# Mutating an antibody Fv against a plant cupin domain

The binder covers a surface of β-strands and adjoining loops, where aromatic side chains lie among charged ones. The target is an (S)-ureidoglycine aminohydrolase cupin domain-containing protein from flowering plants (Mesangiospermae), possibly one domain of a longer chain. All structures and outcomes here come from computation, not measurement.

Target sequence: MASSTTESSSSSNLRIVVQKNPSESQLNELGIKSWPKWGCSPGKYQLKFDAQETCYLLRGKVKVYPKNSSDETVEFGAGDLVIIPKGLSCTWDVSVAVDKHYKFDSS

Starting Fv: VH: QVQLQQSGSELVRPGASVKLSCKASGYTSTGYAIHWVKQRPGQGLEWIGTISLNSGSPYYDEKFKNKATLTVDTSSSTAFMQLSSLTSEDSAVYFCTRGPHPYIVNGTAIYWGQGTLVTVSA VL: QAVVTQESALTTSPGETVTLTCRSSTGAITEDQIVNWVQEKPDHFFTGLIGDTTNRQPGVPARFSGSLIGHKAALTITGAQTEDESVYFCALLRAGRWVFGGGTKLTVL

Computed backbone of the complex, before any changes:
């Protein structure tokens, strides 16, 4: 990715990272089975992340609309490892019920 | 309409364990969690930990990791907190609350149980 | 570790407007954070008042409002009533953990 064109705004660094189908080895190294679990039914939810969250979806289908970035919708679902940045406010449009492991980073 | 009904007061000896219950009735949602809170006389509130009624997966404040064990029975919508190795420092009123999971802000109706008094006395 | 600070006590009169504040030791409370306000009445009777800094809970009288003022979260009671005499706690969500303030005792005379 070319680095110079994306730094015109102070809010431009809030990106959700999605890794599709991470290896079992990677999941074991992260220790995701020891992380707390969370789930929700289909619906629209407003969320605020005051810390970075890493999560792994066991079930779900989610479309995310970041509050301050109308062009950056993100989709993820079952089998995805997702990193959500500190400071993100967004709407989750959940079409399939979510069941995930999650962990907040305290920095 | 949502009610959180907690178990009755406990008088227990040092070194014992106690298991408190919190039954949610009325309307329950998988997007909410049960939080447990401690209030000692003349002191503020301390968050102990949180458990999802849906997943049964708890997480704790570090101060309470070796004191409290949170579980759920999802079929009865009941959350439990076991306090182990009781000392006089554990004498308090313990509340369950239903509130948002850590980051969900819409639909954040917050309900509190009536509290359970635990008295640890030799 | 974050410390959340509230006025220990405030006094107002029926019909007056009073504002309670909630401050974090780690810096300004911003719109990216979640603040809840809870009322404690005698015999440990707790009622949620405000969620997510500004959202009045069902059944809470309209005289209660939540806001951000400068670096702090605020609970404002417009036209205080004698039944508003209570202890009010704010709670700040930090990285999945709730941190409670020490509570403000409001007296209405």
């Amino acid at each position: 990715m070319a680095s110079s064109t994306t730094e015109s705004s102070s809010s431009s660094n809030l990106r959700i990272v999605v890794q599709k189908n991470p290896s079992e080895s990677q999941l074991n190294e992260l220790g995701i089975k020891s992380w707390p679990k969370w789930g929700c039914s289909p619906g629209k939810y407003q969320l605020k992340f005051d810390a970075q969250e890493t999560c792994y979806l066991l079930r779900g289908k989610v479309k995310v609309y970041p509050k301050n970035s109308s062009d950056e919708t993100v989709e993820f679902g079952a089998g995805d490892l997702v990193i959500i940045p500190k400071g993100l406010s967004c709407t989750w449009d959940v079409s399939v019920a979510v069941d995930k492991h999650y962990k907040f980073d305290s920095s | 309409q949502v009610q959180l009904q907690q178990s009755g007061s406990e008088l227990v000896r040092p070194g014992a364990s106690v298991k408190l219950s919190c039954k949610a009735s009325g309307y329950t949602s998988t997007g909410y969690a049960i939080h447990w809170v401690k209030q000692r006389p003349g002191q503020g509130l301390e968050w102990i930990g949180t458990i999802s009624l849906n997943s049964g997966s708890p997480y704790y404040d570090e101060k309470f990791k070796n004191k409290a064990t949170l579980t759920v029975d999802t079929s009865s919508s009941t959350a439990f907190m076991q306090l182990s190795s009781l000392t006089s420092e554990d004498s308090a009123v313990y509340f369950c609350t239903r509130g948002p999971h850590p980051y969900i802000v819409n639909g954040t109706a917050i309900y509190w149980g009536q509290g359970t008094l635990v008295t640890v006395s030799a | 570790q974050a410390v959340v600070t509230q006025e220990s006590a405030l006094t107002t009169s029926p019909g007056e407007t009073v504002t309670l504040t909630c401050r974090s030791s780690t810096g300004a409370i911003t719109e990216d954070q979640i603040v809840n306000w809870v009322q404690e009445k005698p015999d440990h009777f707790f009622t949620g008042l405000i969620g997510d800094t500004t959202n009045r809970q069902p059944g809470v009288p309209a005289r209660f409002s939540g806001s951000l003022i400068g670096h702090k979260a605020a609970l404002t009671i417009t036209g205080a009533q004698t039944e508003d005499e209570s202890v009010y706690f704010c709670a700040l969500l930090r990285a999945g953990r709730w941190v409670f303030g020490g509570g403000t005792k409001l007296t209405v005379l």

HC and LC mark the binder's heavy and light chains, each numbered sequentially; residues with neither label belong to the target. Each candidate is built on and compared with the baseline, the best design so far.

## 1. HC Gly31→Val and HC Tyr103→Asp

Once these mutations are introduced, the predicted interaction with the target weakens sharply, and no reliable pose emerges. In the baseline, HC Gly31 only grazes Cys40. HC Tyr103, in CDR-H3, packs against Trp38, Leu47, Phe49, Glu53 and Phe104, hydrogen-bonds to Lys100, and pairs backbones with Lys48. A short carboxylate probably suits this largely hydrophobic site poorly, especially beside Glu53, though the valine may contribute.

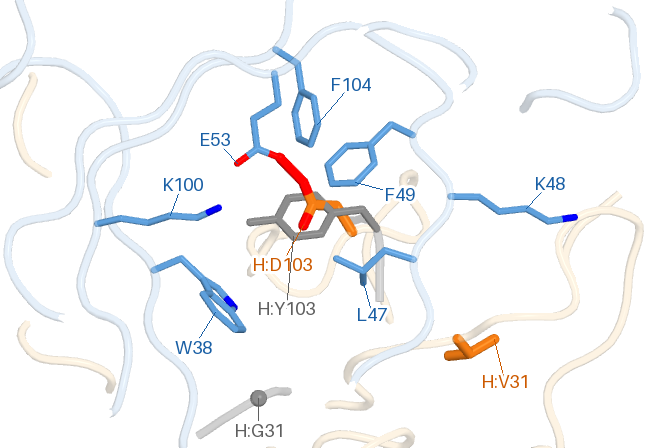
HC Tyr103→Asp and HC Gly31→Val with Trp38, Phe49 and Glu53, showing old side chains in gray, new ones in orange and target residues in blue. The close-ups each come from a single predicted structure, whose polar contacts are dashed; the discussion ignores those that don't recur across predictions.

## 2. LC Ala95→Pro

If LC Ala95→Pro is engineered into CDR-L3, the target is expected to find the binder a far looser partner. The alanine's backbone hydrogen-bonds to Asp50, whereas the candidate has no dependable pose. Proline lacks an amide hydrogen and restricts the backbone, either of which could disrupt that bond.

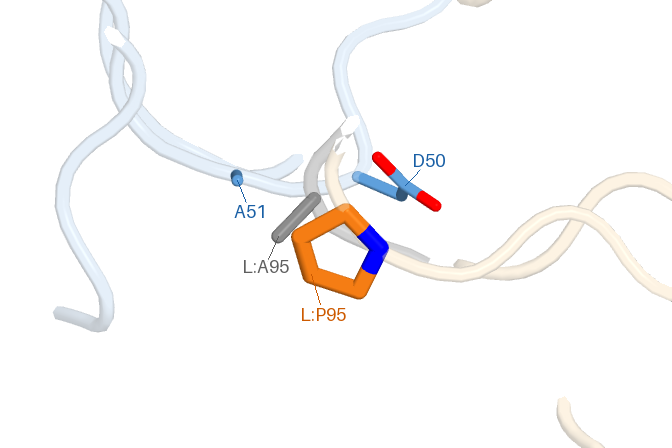
LC Ala95→Pro beside Asp50 and Ala51.

## 3. HC Asn54→Phe and HC Pro102→Leu

With these mutations, the candidate is predicted to rank above the baseline as a binder. Neither original residue holds a steady contact. Now HC Phe54 in CDR-H2 lies against Gly39, HC Leu102 in CDR-H3 packs on Trp38, Tyr102 and Phe104, and LC Arg94 gains a salt bridge to Asp50. Covering more nonpolar surface plausibly helps, although the credit cannot be divided. Both mutations are carried forward.

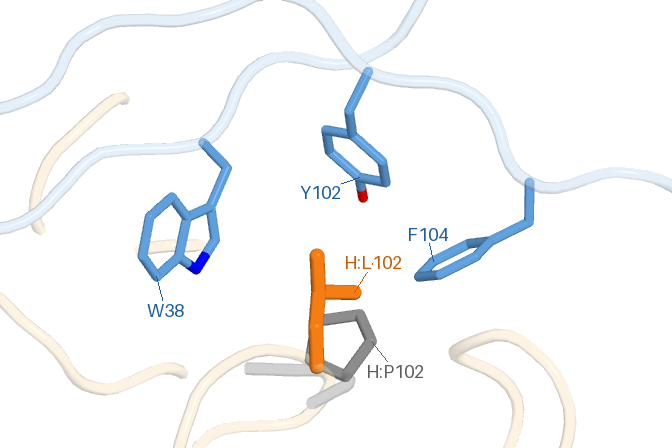
HC Pro102→Leu with Trp38, Tyr102 and Phe104.

## 4. HC Phe54→Lys and LC Asp32→Pro

This candidate is modelled as about as good a binder as the baseline, which stays. HC Lys54 still packs on Gly39 and adds Cys40, perhaps using its long aliphatic stem in place of the ring. LC Pro32 in CDR-L1 keeps the Gly87 contact and adds Lys48. LC Glu31 trades its backbone hydrogen bond to Lys48 for a salt bridge, while the LC Arg94 bridge disappears. Gains and losses may cancel.

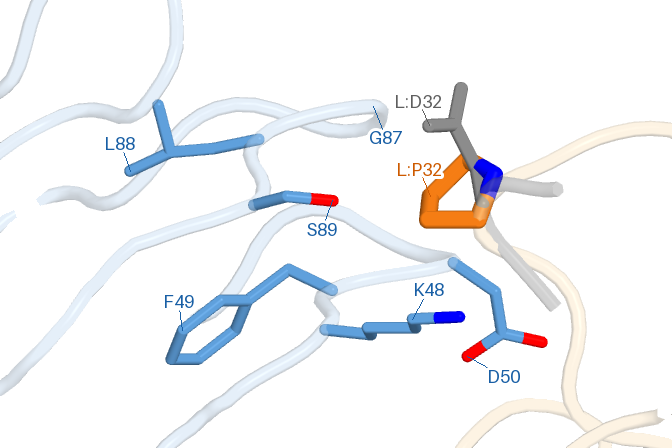
LC Asp32→Pro near Lys48, Asp50 and Gly87.

## 5. LC Ile34→Glu and LC Gly96→Arg

These mutations make the predicted affinity fall. LC Ile34 packs on Lys48, but glutamate finds no stable contact there despite its complementary charge. LC Arg96 packs on Phe104, which the glycine only brushes, and makes a backbone hydrogen bond to Asp50. That apparently fails to offset the other losses, which include HC Leu102 on Trp38, LC Ala95 on Phe104 and the LC Arg94 salt bridge.

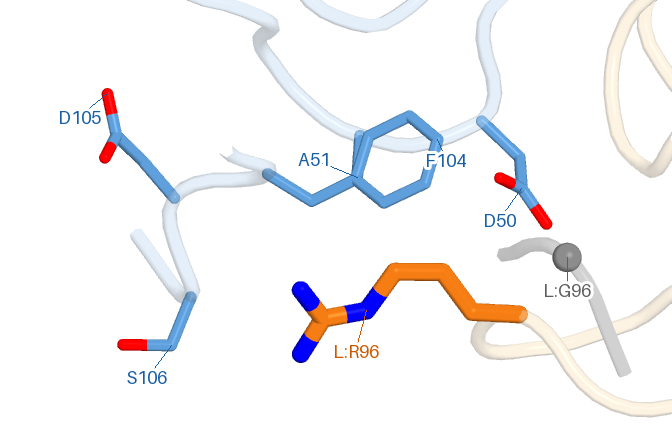
LC Gly96→Arg near Asp50 and Phe104, with the old binder laid onto the new pose.

## 6. LC Glu31→Ser

Once LC Glu31→Ser is introduced, the modelled interaction persists essentially unaltered, and the baseline stays. Serine preserves the backbone hydrogen bond to Lys48 but gives up the glutamate's salt bridge to Lys67. The LC Arg94 bridge to Asp50 also goes, suggesting that these ion pairs add little.

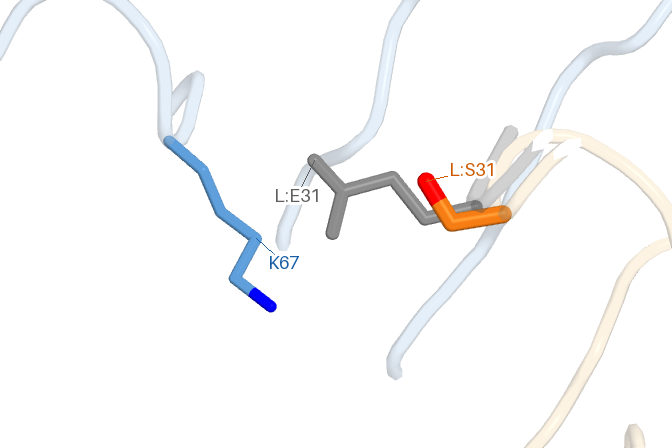
LC Glu31→Ser near Lys67.

## 7. HC Tyr59→Ala and HC Tyr103→Asp

If both mutations are made, the target is predicted to find the binder a much looser partner, and no credible pose forms. HC Tyr59 in CDR-H2 only skims Tyr102 in the baseline, whereas HC Tyr103 packs extensively and hydrogen-bonds to Glu53 and Lys100. The aspartate shared with candidate 1 is the likelier cause, though neither candidate isolates it.

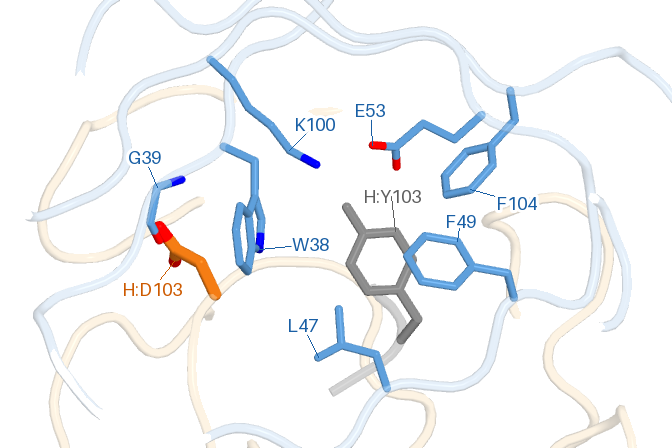
HC Tyr103→Asp near Trp38, Glu53 and Lys100, with the variant laid onto the earlier design's pose.

## 8. HC Tyr103→Leu

With HC Tyr103→Leu, the candidate is predicted to rank below the baseline as a binder. Leucine keeps the backbone pairing with Lys48 and packs on Lys48, Phe49 and Phe104. It no longer reaches Trp38, Leu47 or Glu53, and cannot make the tyrosine's side-chain hydrogen bonds. Hydrophobicity alone seems insufficient here.

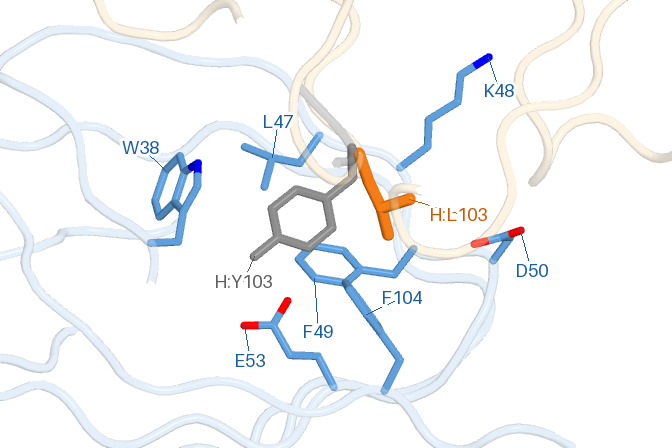
HC Tyr103→Leu among Trp38, Leu47, Phe49 and Phe104.

## 9. HC Ile104→Met and LC Asp32→Lys

The computed binding of this candidate is about as good as the baseline's, so neither mutation is kept. Methionine covers the same Trp38, Tyr45 and Leu47 patch as isoleucine, as might be expected of a similarly sized nonpolar residue. LC Lys32 rests on Gly87 just as aspartate does, suggesting that charge matters little there.

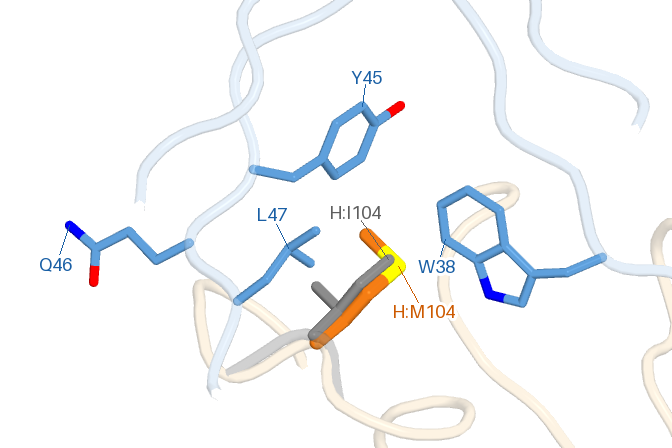
HC Ile104→Met against Trp38, Tyr45 and Leu47.

## 10. HC Ser52→Asn

Through HC Ser52→Asn in CDR-H2, the predicted affinity rises. Serine makes no lasting contact, while the longer asparagine hydrogen-bonds to the backbone of Gly39. Nearby HC Phe54 also gains packing on Ala97. The amide's extra reach probably helps seat the loop against the strand. This candidate becomes the baseline.

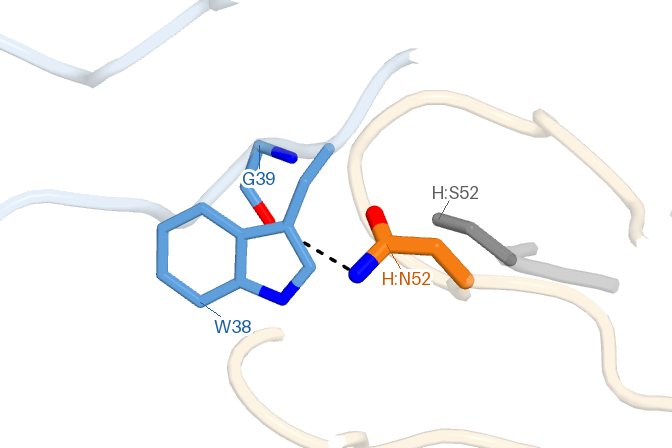
HC Ser52→Asn beside Trp38 and Gly39.

## 11. HC Tyr103→Trp

Once HC Tyr103→Trp is introduced, the computed interaction weakens. The indole retains most of the packing and adds Tyr102, and the backbone still pairs with Lys48. However, the hydrogen bonds to Glu53 and Lys100 vanish, as do the HC Thr30 bond to Ser41 and HC Leu102's packing on Trp38. A larger ring apparently cannot compensate for the missing hydroxyl.

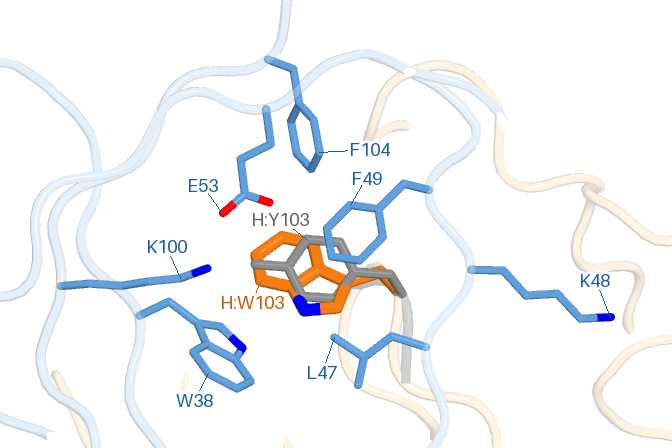
HC Tyr103→Trp among Trp38, Phe49, Glu53 and Lys100.

## 12. HC Tyr103→Phe and LC Arg94→Gln

If these mutations are built in, the target is expected to find the binder a looser partner. Phenylalanine keeps Leu47, Phe49, Phe104 and the backbone pairing, but loses Trp38 and the bonds to Glu53 and Lys100. LC residue 94 only brushes Asp50 in either form. LC Ile34 and LC Asp52 gain packing on Lys48, while HC Leu102 leaves Trp38 and LC Ala95 leaves Phe104. The absent hydroxyl fits the earlier results, though the glutamine may share responsibility.

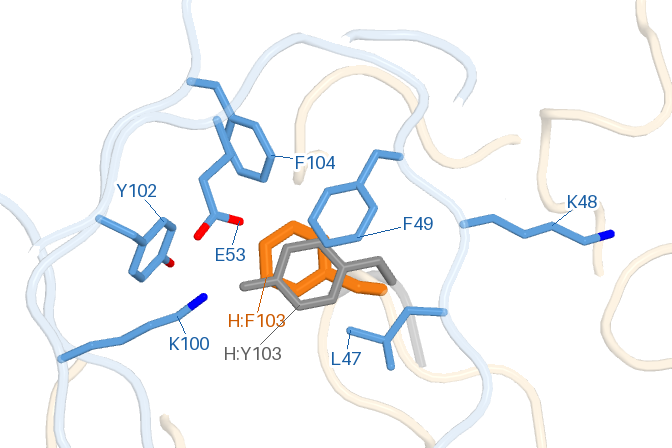
HC Tyr103→Phe with Leu47, Phe49, Glu53 and Lys100.

## 13. LC Asp52→Tyr and LC Ala95→Tyr

With these tyrosines, the candidate is expected to rank far below the baseline. LC Asp52 in CDR-L2 forms a salt bridge with Lys48, and its replacement has no steady contact. LC Tyr95 keeps the backbone bond to Asp50 but packs on Asp50 and Ala51 instead of Phe104. Hydrogen bonds from HC Thr30 to Ser41 and HC Asn106 to Lys44 disappear, along with LC Asp32's packing on Gly87. The lost charge, the added bulk or both may unsettle the fit.

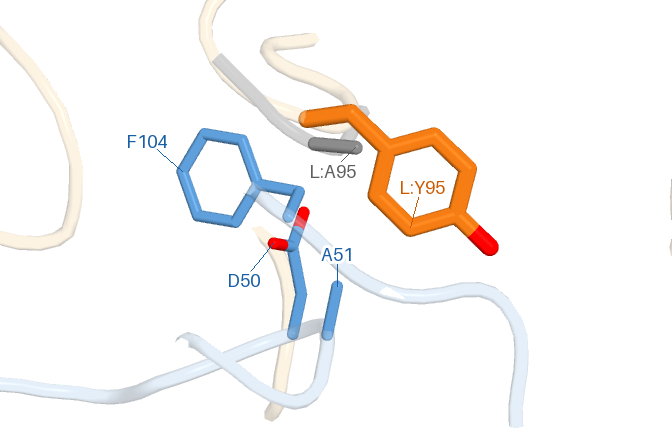
LC Ala95→Tyr near Asp50, Ala51 and Phe104.

## 14. LC Leu93→Phe

The LC Leu93→Phe candidate is modelled as a worse binder than the baseline. Both residues make only glancing contact with Asp50, so the contacts do not explain the decline. The ring might disturb the packing of CDR-L3 itself.

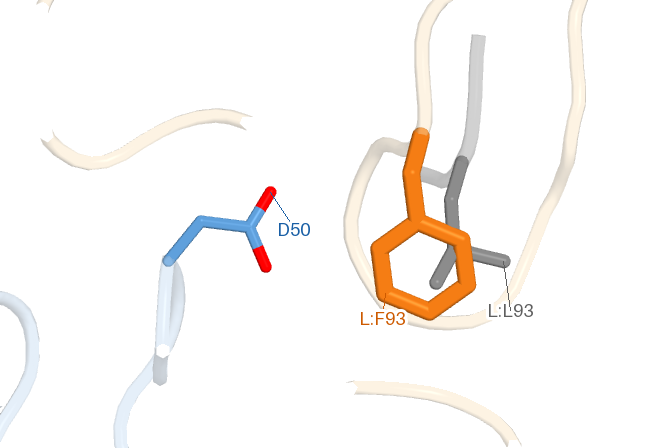
LC Leu93→Phe near Asp50.

## 15. LC Gln33→Asp

LC Gln33→Asp leaves the predicted affinity roughly steady and is not kept. Glutamine in this CDR-L1 position just grazes Lys48 and Asp50. Aspartate gains a backbone hydrogen bond to Lys48, and LC Ile34 packs on that lysine too, but the new negative charge sits close to Asp50. Repulsion may cancel the gains.

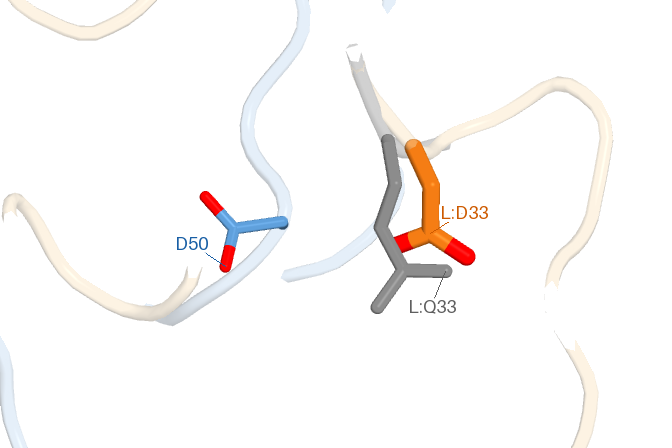
LC Gln33→Asp near Asp50.

## 16. HC Ala33→Glu and LC Asp32→Ser

Once these mutations are introduced, the predicted interaction strengthens. HC Ala33 in CDR-H1 has no stable contact, whereas glutamate hydrogen-bonds to Trp38, presumably at the indole NH. LC Ser32 exchanges packing on Gly87 for light contact with it and with Lys48, Phe49 and Asp50. HC Asn52 now packs on Trp38, and HC Ser55 packs on Lys37 and bonds to its backbone. HC Leu102 releases Trp38 and Phe104, and HC Phe54 leaves Ser41. The new bonds around Trp38 plausibly outweigh these losses, though neither mutation is tested alone. Both enter the baseline.

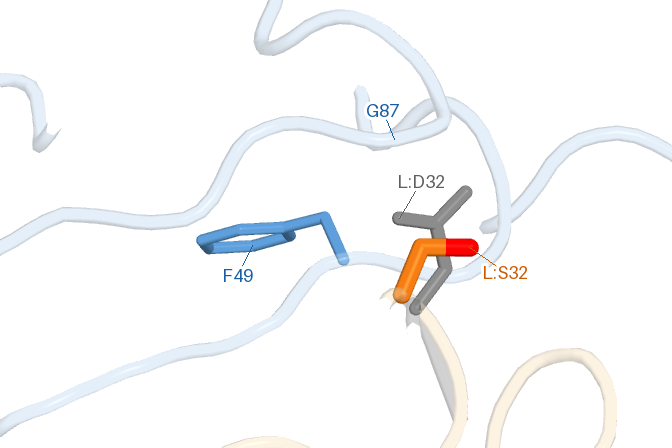
LC Asp32→Ser near Phe49 and Gly87.

## 17. LC Leu93→Glu and LC Gly96→Pro

If these mutations are engineered into CDR-L3, the target is expected to find the binder a far looser partner. LC residue 93 still only grazes Asp50, now with a like charge, and LC residue 96 shifts its faint contacts from Asp50 and Phe104 to Tyr102 and Phe104. LC Ala95 loses its backbone bond to Asp50 and HC Asn52 leaves Trp38, although HC Leu102 regains Trp38 and Phe104. Proline may distort the loop, and glutamate may add repulsion.

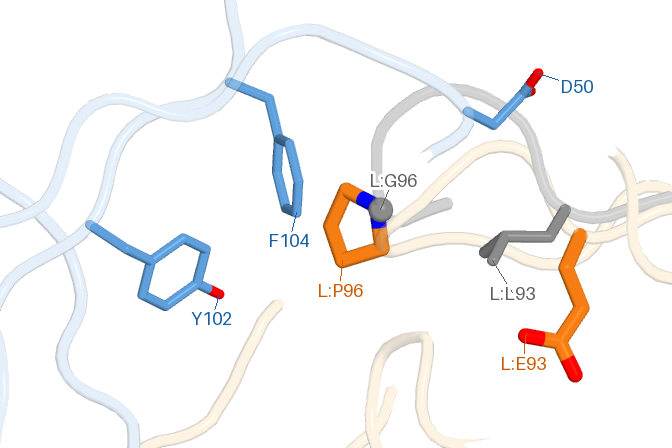
LC Gly96→Pro and LC Leu93→Glu near Asp50, Tyr102 and Phe104.

## The resulting design

Candidate 16 is the best overall, carrying HC Ala33→Glu, HC Ser52→Asn, HC Asn54→Phe, HC Pro102→Leu and LC Asp32→Ser. It is predicted to bind far better than the starting Fv, with moderate confidence in the modelled interface.

Final Fv: VH: QVQLQQSGSELVRPGASVKLSCKASGYTSTGYEIHWVKQRPGQGLEWIGTINLFSGSPYYDEKFKNKATLTVDTSSSTAFMQLSSLTSEDSAVYFCTRGPHLYIVNGTAIYWGQGTLVTVSA VL: QAVVTQESALTTSPGETVTLTCRSSTGAITESQIVNWVQEKPDHFFTGLIGDTTNRQPGVPARFSGSLIGHKAALTITGAQTEDESVYFCALLRAGRWVFGGGTKLTVL

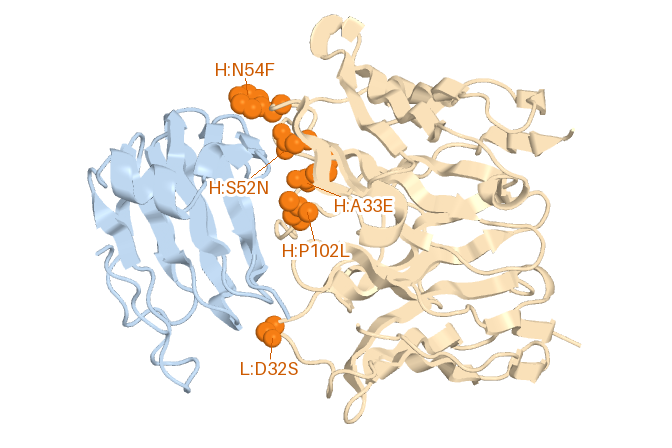
The final complex, with the target pale blue, the binder pale orange and side chains that differ from the start as orange spheres.

## What the target wants

The predictions favor a CDR-H3 that pairs backbones with Gln46 and Lys48, through HC Val105 and HC Tyr103, while covering the hydrophobic patch around Trp38. HC 103 does best as tyrosine, whose ring packs while its hydroxyl reaches Lys100 and sometimes Glu53. HC 104 appears to accept isoleucine or methionine against Tyr45 and Leu47.

Modelled gains come with filling positions that initially make no steady contact. Asparagine at HC 52 has the clearest support, bonding to the Gly39 backbone. Glutamate at HC 33, phenylalanine at HC 54 and leucine at HC 102 are favored as members of paired mutations.

On the light chain, the predictions favor keeping LC Asp52 and LC Ile34 against Lys48, and a small LC 95 whose backbone bonds to Asp50. LC 31 and LC 32 appear tolerant. Across the Fv, the predictions disfavor replacing HC Tyr103, putting proline or bulky side chains into CDR-L3, and counting on an acidic side chain near Asp50 to help.